Student: The target is a Cache domain-containing protein, with this sequence: MADLVQPRLLDYILQDMSARFDHALLNIGGELIHYPIHNTIFSSQSVRKYVYVTETQAVGKQILGSSLMDKDGNTLANQGLNVIKNDKGFLIGFEISVRLEATTNV

The starting binder is a nanobody, with this sequence: QLQLVESGGGLVQAGGSMRLSCAASGSISGKVMGWHRQAPGKQRELVAAIGGGLISYDDSVKGRFTISRDNTKNTVYLQMNSLKVEDTAVYYCARRSRYSNDYAYWGQGTQVTVSS

Folding the sequences together gives this model.
């Protein structure tokens, strides 16, 4: 971390970023389906969000992608997938990392 | 209240192409939008959806239909190629509710008729 930036600022940025994610959107079986964010894990410079498709949901259907959305419906993260859902739980993870760099322009 | 108005339907020969438009009275940016169709005597079915950086298609139209949007014009499009008689239906534009998996806002529909 740069001398200009103290660790508490990064902690606040990660918390603020994490709070922007309201829900997920999944491409399942030819539909775009809303899912809740199942779990959140913080690390020193990142936030990981999980979406959980249960054992009984979407069995036999193709999952082609997932997105994290804010409360206003703006897309904040997007990833492609290509899996056929079986009868076990399926956990989709998003890891978003933040790096702050100091610029010495004077 | 959001209003959706479809246009671009009509009569087309099998194998032909047609582009539908859906003009929205308010912002559609960030919203899940879908095209549905209802053939005579059948239930309304989802054909294509777009939102969240994702696009989905029903298996019956994959490779033939393309959904797109222009957020600056608040418009959603459905490009339909290689049309079949089975594609004959009233096509509806719809917007999904934010907190449910139901489409809550619907247009009045535009007729697409594919002749052999």
């Amino acid at each position: 971390m740069a001398d200009l930036v103290q660790p508490r600022l990064l902690d606040y940025i990660l918390q603020d970023m994490s709070a922007r994610f309201d829900h997920a959107l999944l491409n399942i079986g030819g539909e775009l389906i809303h899912y809740p964010i199942h779990n959140t894990i913080f690390s020193s410079q990142s936030v990981r969000k999980y979406v959980y498709v249960t054992e009984t949901q979407a069995v036999g259907k193709q999952i082609l992608g997932s997105s994290l959305m804010d409360k206003d419906g703006n897309t904040l993260a997007n990833q492609g997938l290509n899996v056929i859902k079986n009868d076990k739980g399926f956990l989709i993870g998003f890891e978003i990392s933040v790096r702050l760099e100091a610029t010495t322009n004077v | 209240q959001l209003q959706l108005v479809e246009s671009g339907g009509g009569l087309v020969q099998a194998g032909g192409s047609m582009r539908l438009s859906c003009a929205a009275s308010g912002s559609i940016s960030g919203k899940v939008m879908g095209w549905h169709r209802q053939a005579p005597g059948k239930q309304r079915e989802l054909v294509a959806a777009i939102g969240g950086g994702l696009i989905s298609y029903d298996d019956s139209v994959k490779g033939r239909f393309t959904i797109s949007r222009d957020n600056t014009k608040n418009t959603v499009y459905l490009q339909m190629n290689s049309l079949k008689v089975e594609d004959t239906a009233v096509y509806y534009c719809a917007r999904r509710s934010r907190y449910s998996n139901d489409y809550a806002y619907w247009g009045q529909g535009t007729q697409v008729t594919v002749s052999s």

Where do they meet?

Tutor: Mostly on the target's strands, with residues numbered sequentially along each chain. The structures and binding effects here are all inferred by computation, not measured.

In the binder's CDR2, Leu54 lies against target Leu25, Leu26, Leu32 and Gly65 to Ser67, while Ser56 hydrogen-bonds to the backbone of target Gly30. Binder Val32 and Ala49 also cover target Leu32, and framework Leu46 meets target Glu31. From CDR3, Arg96, Arg98 and Asn101 reach the target stretch from Leu32 to His34. Each variant is made from and compared with the reference, meaning the best design so far.

Student: What does mutating the binder's serine 56 to tryptophan do?

Tutor: Predicted binding is greatly reduced. Besides making its hydrogen bond, Ser56 fits against target Gly30, Glu31 and Leu32. With tryptophan, no reliable bound arrangement emerges, probably because an indole is too large for that space.

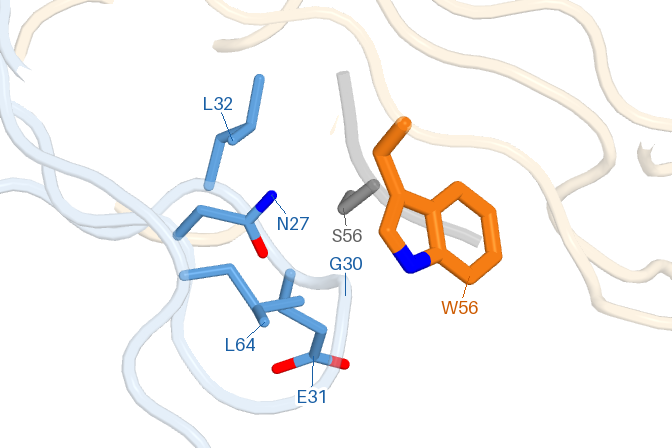
Serine 56 to tryptophan near target Gly30, Glu31 and Leu32, with the old side chain gray, the new one orange and target residues blue. In every panel, a dashed line is a polar contact in that particular model; a bond that most other predictions lack is treated as absent in the text.

Student: And tyrosine 57 to arginine?

Tutor: Predicted binding is essentially unchanged, so the reference stays. Both side chains only graze target Gly30, and the added charge seems to find no partner.

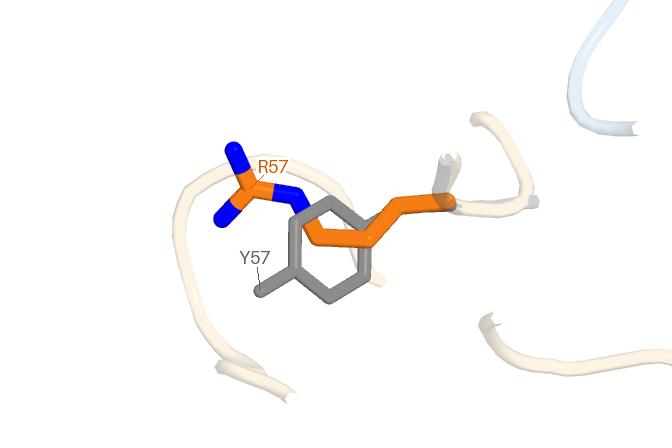
Tyrosine 57 to arginine, with no target residue close enough to draw.

Student: What about glycine 53 to threonine together with arginine 96 to glutamate?

Tutor: The pair improves predicted binding and becomes the reference. Gly53 has a backbone hydrogen bond to target Asn78; Thr53 also bonds to Asn78, and its backbone bonds to target Thr75. Arg96 bonds to the backbone of target Leu32, whereas Glu96 rests against target His34 and hydrogen-bonds to it, a natural pairing of carboxylate and imidazole. Nearby contacts shift too: binder Leu54 trades target Ser66 for Asn27, and binder Gly52 loses its bond to target Ser67. Neither mutation can take the credit alone.

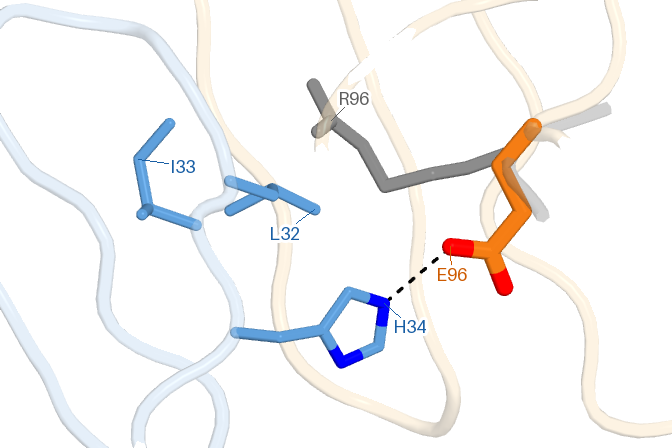
Arginine 96 to glutamate beside target Leu32, Ile33 and His34.

Student: How does glycine 52 to tyrosine fare?

Tutor: It sharply reduces predicted binding. Gly52 just brushes target Met69 and Thr75, and the variant cannot be placed with confidence. The ring may crowd that surface, or the turn may need glycine's backbone freedom.

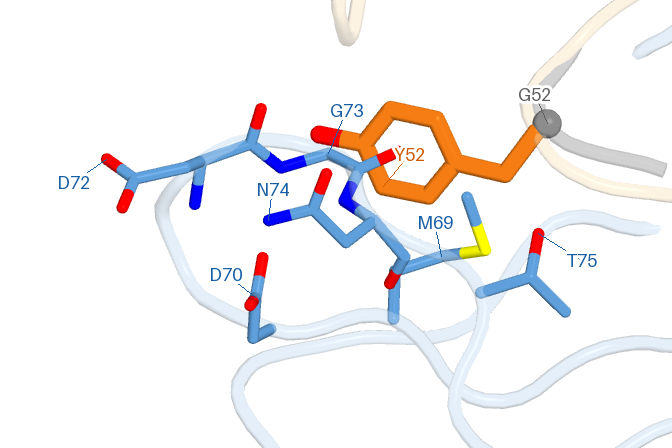
Glycine 52 to tyrosine, overlaid on the reference pose near target Met69 and Thr75.

Student: Suppose we change threonine 53 to aspartate and asparagine 101 to serine?

Tutor: Predicted binding is reduced. Asp53 keeps the bonds to target Thr75 and Asn78. Asn101 touches target Ile33 and His34 and bonds to the His34 backbone, but the shorter Ser101 retains only Ile33. That loss is a plausible cause, though the new charge at 53 may also matter.

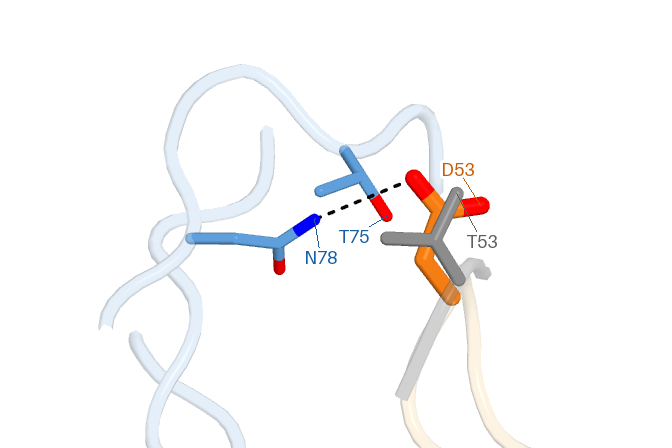
Threonine 53 to aspartate beside target Thr75 and Asn78.

Student: What happens with glycine 51 to leucine?

Tutor: There is a large reduction in predicted binding. Gly51 lightly touches target Leu25, Leu32 and Thr75. Leucine might seem suited to the two hydrophobic neighbors, yet it yields no dependable complex, suggesting too little room.

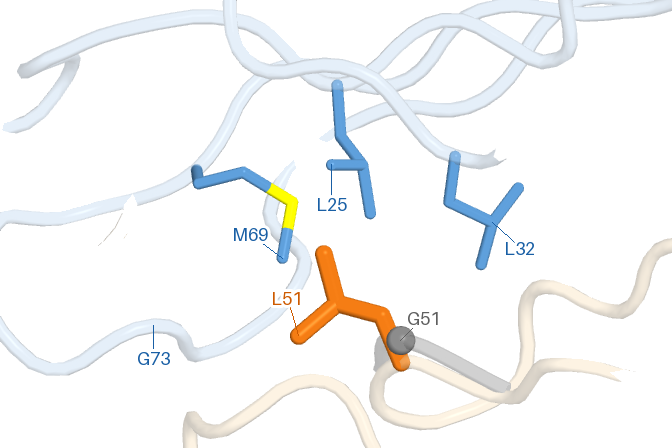
Glycine 51 to leucine, overlaid on the reference pose near target Leu25, Leu32 and Met69.

Student: And leucine 54 to lysine?

Tutor: Predicted binding is severely reduced. Leu54 nestles among target Leu25, Leu26, Asn27, Leu32 and Gly65, while the lysine variant has no well-defined placement. Burying a charge in this largely nonpolar patch is probably costly.

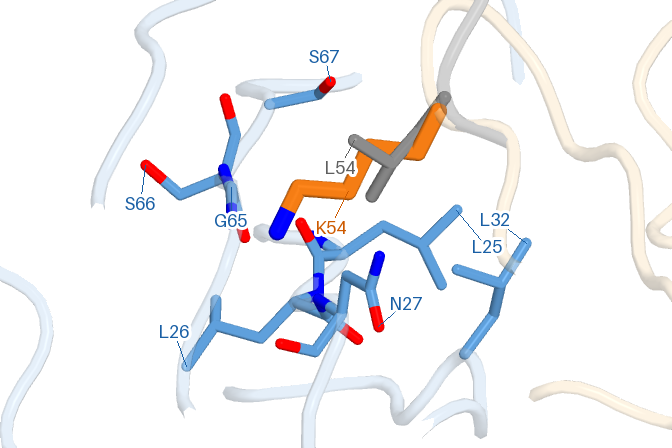
Leucine 54 to lysine, overlaid on the reference pose near target Leu25, Leu26 and Leu32.

Student: What of glycine 51 to methionine with glutamate 96 to asparagine?

Tutor: Together they greatly reduce predicted binding. The reference has Gly51 near the target leucines and Glu96 bonded to target His34; the variant's position is too uncertain to assign contacts. Bulk at 51 could be enough, as with leucine, but the two effects cannot be separated.

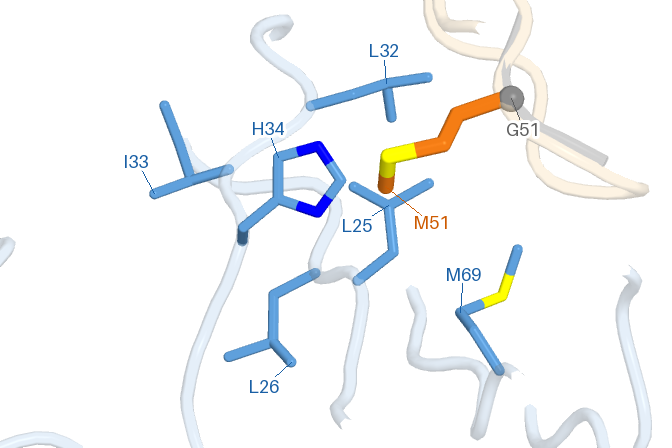
Glycine 51 to methionine, overlaid on the reference pose near target Leu25, Leu32 and Met69.

Student: And glycine 51 to tryptophan by itself?

Tutor: Again, predicted binding is strongly reduced. Glycine's light contacts with target Leu25, Leu32 and Thr75 give way to no trustworthy arrangement. All three replacements fit the idea that this position needs glycine's small size or flexibility.

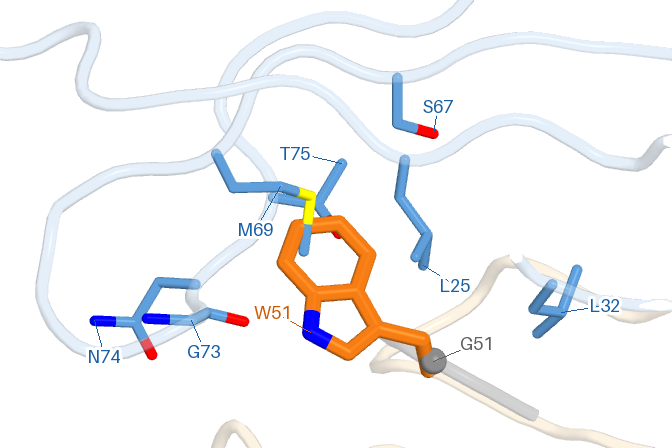
Glycine 51 to tryptophan, overlaid on the reference pose near target Leu25, Leu32 and Thr75.

Student: What about the binder's glycine 30 to lysine, plus asparagine 101 to leucine?

Tutor: This variant shows much reduced predicted binding, and no settled complex. Binder Gly30, in CDR1, normally skims target Asp72 and Gly73. Lysine might complement that aspartate, but leucine lacks the amide that suits Asn101 to bonding with the backbone of target His34. Either mutation could be responsible.

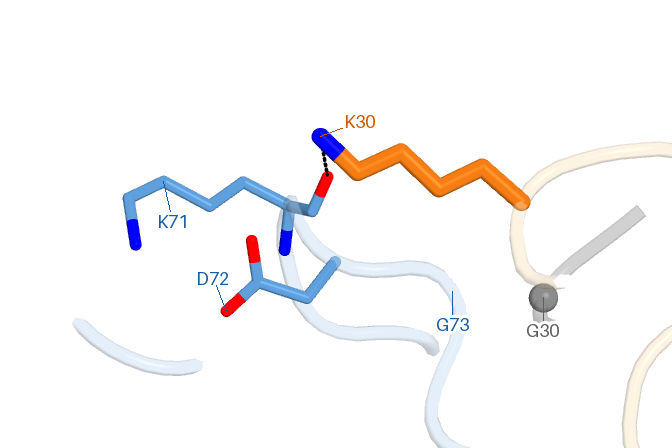
Binder glycine 30 to lysine beside target Lys71, Asp72 and Gly73.

Student: What does asparagine 101 to threonine do alone?

Tutor: It reduces predicted binding. Like serine, Thr101 stays against target Ile33 but loses both the contact with target His34 and the bond to its backbone. Binder Leu46 also leaves target Glu31. This single mutation suggests that asparagine's reach and amide matter, and that a short hydroxyl side chain is a poor substitute.

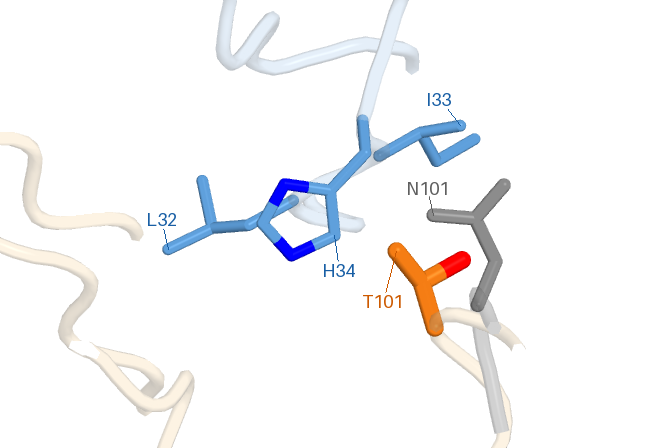
Asparagine 101 to threonine beside target Leu32, Ile33 and His34.

Student: How about tyrosine 99 to asparagine?

Tutor: Predicted binding is improved, and Asn99 joins Thr53 and Glu96 in the reference. Tyr99 has no consistent contact with the target, whereas Asn99 brushes target His23, His34 and Lys71. Binder Ser56 also regains its starting contact with target Glu31. A smaller polar residue may sit more easily beside those polar side chains, though such faint contacts explain the gain only partly.

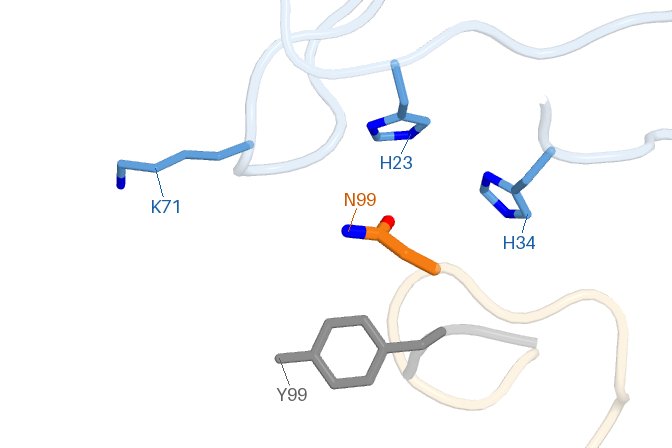
Tyrosine 99 to asparagine near target His23, His34 and Lys71.

Student: And the binder's glycine 30 to leucine with tyrosine 57 to asparagine?

Tutor: Predicted binding is reduced by a wide margin. Leu30 presses on target Asp72, which glycine only skims, while Asn57 loses tyrosine's faint contact with target Gly30. Elsewhere, binder Leu46 and Ser56 part from target Glu31, and binder Asn101 loses its bond to target His34. One added contact seems to come at the expense of several established ones.

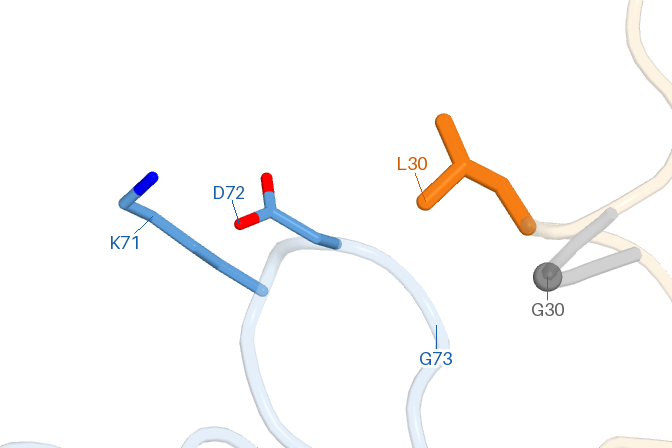
Binder glycine 30 to leucine beside target Lys71, Asp72 and Gly73.

Student: What follows from tyrosine 57 to isoleucine?

Tutor: Reduced predicted binding. Ile57 makes no lasting target contact, and binder Ser56 slips off target Glu31. Since arginine is tolerated here, the ring itself seems dispensable; isoleucine's branching near the backbone may disturb its neighbor.

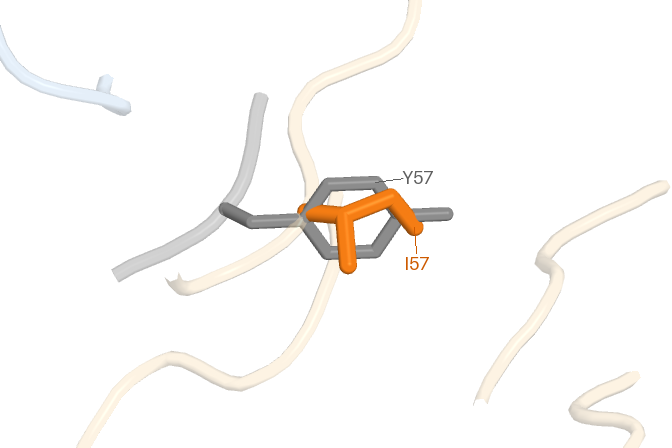
Tyrosine 57 to isoleucine, with no target residue near enough to show.

Student: And serine 56 to threonine?

Tutor: That reduces predicted binding too. Thr56 still lies against target Gly30, Glu31 and Leu32, but its hydrogen bond goes to target Asn27 instead of the Gly30 backbone. Binder Leu54 exchanges target Asn27 for Ser66 and Ser67. Taken with tryptophan, this suggests a snug site where even one extra methyl alters the fit.

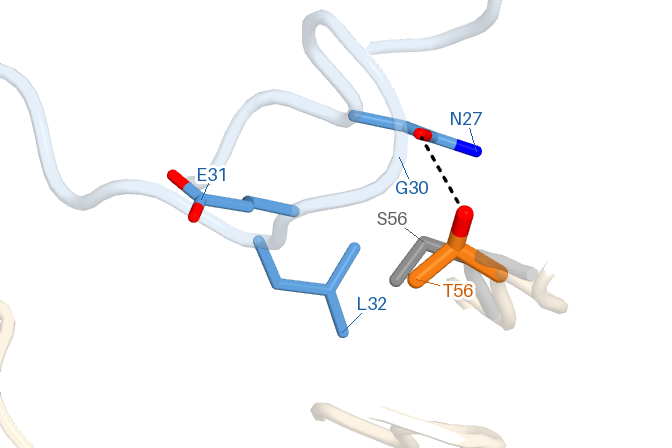
Serine 56 to threonine beside target Asn27, Gly30, Glu31 and Leu32.

Student: What does leucine 54 to aspartate give?

Tutor: Greatly reduced predicted binding. Leucine's fit against target Leu25, Leu26 and Leu32 is replaced by no convincing arrangement. Both charges fare badly here, which points to a need for hydrophobic surface.

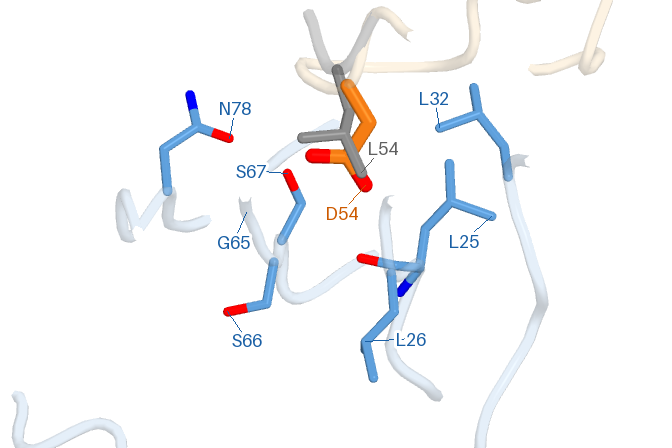
Leucine 54 to aspartate, overlaid on the reference pose near target Leu25, Leu26 and Leu32.

Student: Suppose glutamate 96 to histidine comes with asparagine 99 to tyrosine?

Tutor: Predicted binding is about unchanged, and the reference is kept. His96 leans on target His34 without glutamate's hydrogen bond, and Tyr99 gives up asparagine's light contacts. Meanwhile, binder Val32 reaches target His34, and binder Arg98 gains a salt bridge with target Asp22 and a hydrogen bond to target His23. These gains may offset the losses.

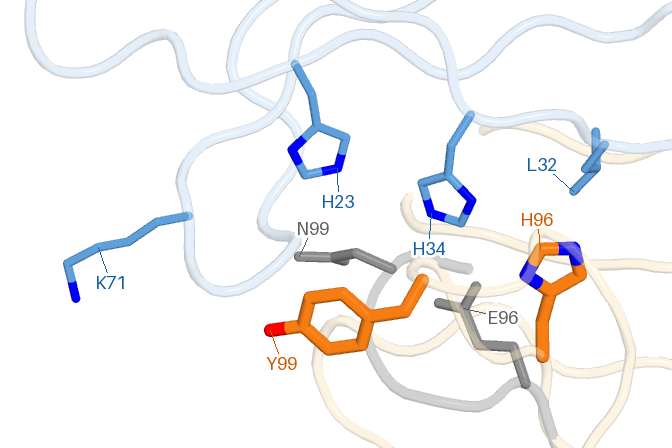
Glutamate 96 to histidine and asparagine 99 to tyrosine near target His23, His34 and Lys71.

Student: What about isoleucine 55 to tyrosine and asparagine 101 to aspartate?

Tutor: Predicted binding is heavily reduced. Tyr55 keeps the backbone bond to target Asn27. Asp101 still meets target Ile33 and bonds to the His34 backbone, but no longer rests against His34, and binder Ser56 loses target Glu31. These modest changes do not explain so large an effect.

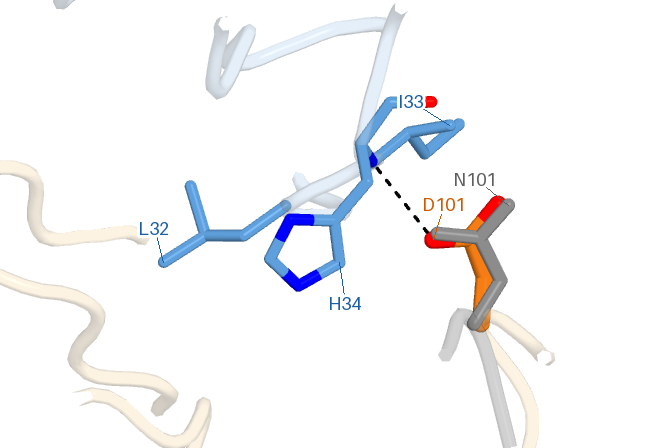
Asparagine 101 to aspartate beside target Leu32, Ile33 and His34.

Student: And asparagine 99 to threonine with serine 100 to tyrosine?

Tutor: The combination reduces predicted binding. In the reference, Asn99 brushes the target and the Ser100 backbone bonds to target His34; neither replacement holds a contact. Binder Ile55 also loses its bond to target Asn27. Binder Arg98 engages target Asp22 and His23, apparently without making up the difference.

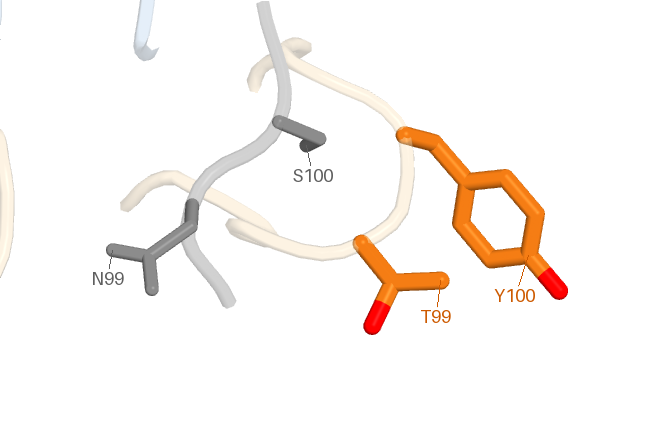
Asparagine 99 to threonine and serine 100 to tyrosine, with the old binder overlaid on the new pose and no target residue close enough to draw.

Student: Which design is best overall?

Tutor: The one carrying glycine 53 to threonine, arginine 96 to glutamate and tyrosine 99 to asparagine. Its predicted binding is greatly improved over the start, and its interface is modelled with moderate confidence.

Its sequence is: QLQLVESGGGLVQAGGSMRLSCAASGSISGKVMGWHRQAPGKQRELVAAIGGTLISYDDSVKGRFTISRDNTKNTVYLQMNSLKVEDTAVYYCARESRNSNDYAYWGQGTQVTVSS

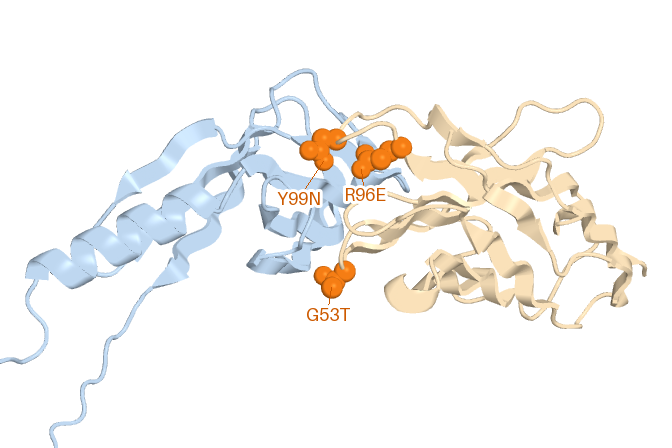
The final complex, with the target pale blue, the binder pale orange and side chains that differ from the start as orange spheres.

Student: So what does this target want from a binder?

Tutor: The predictions favor hydrophobic cover for target Leu25 and Leu32, supplied by binder Leu54 with help from Val32 and Ala49. Around it they favor precisely sized polar residues: Ser56 for the backbone of target Gly30, and Asn101 for that of target His34. Thr53 and Glu96, bonding to target Asn78 and His34 respectively, are favored as a pair, although histidine at 96 appears workable alongside Tyr99. With Glu96, asparagine is preferred to tyrosine at 99.

On the binder, they disfavor charge at 54, large side chains in place of Gly51 or Gly52, extra bulk at 56, isoleucine at 57 and replacement of Asn101. Keeping binder Gly30 also looks prudent, though that evidence comes only from paired mutations.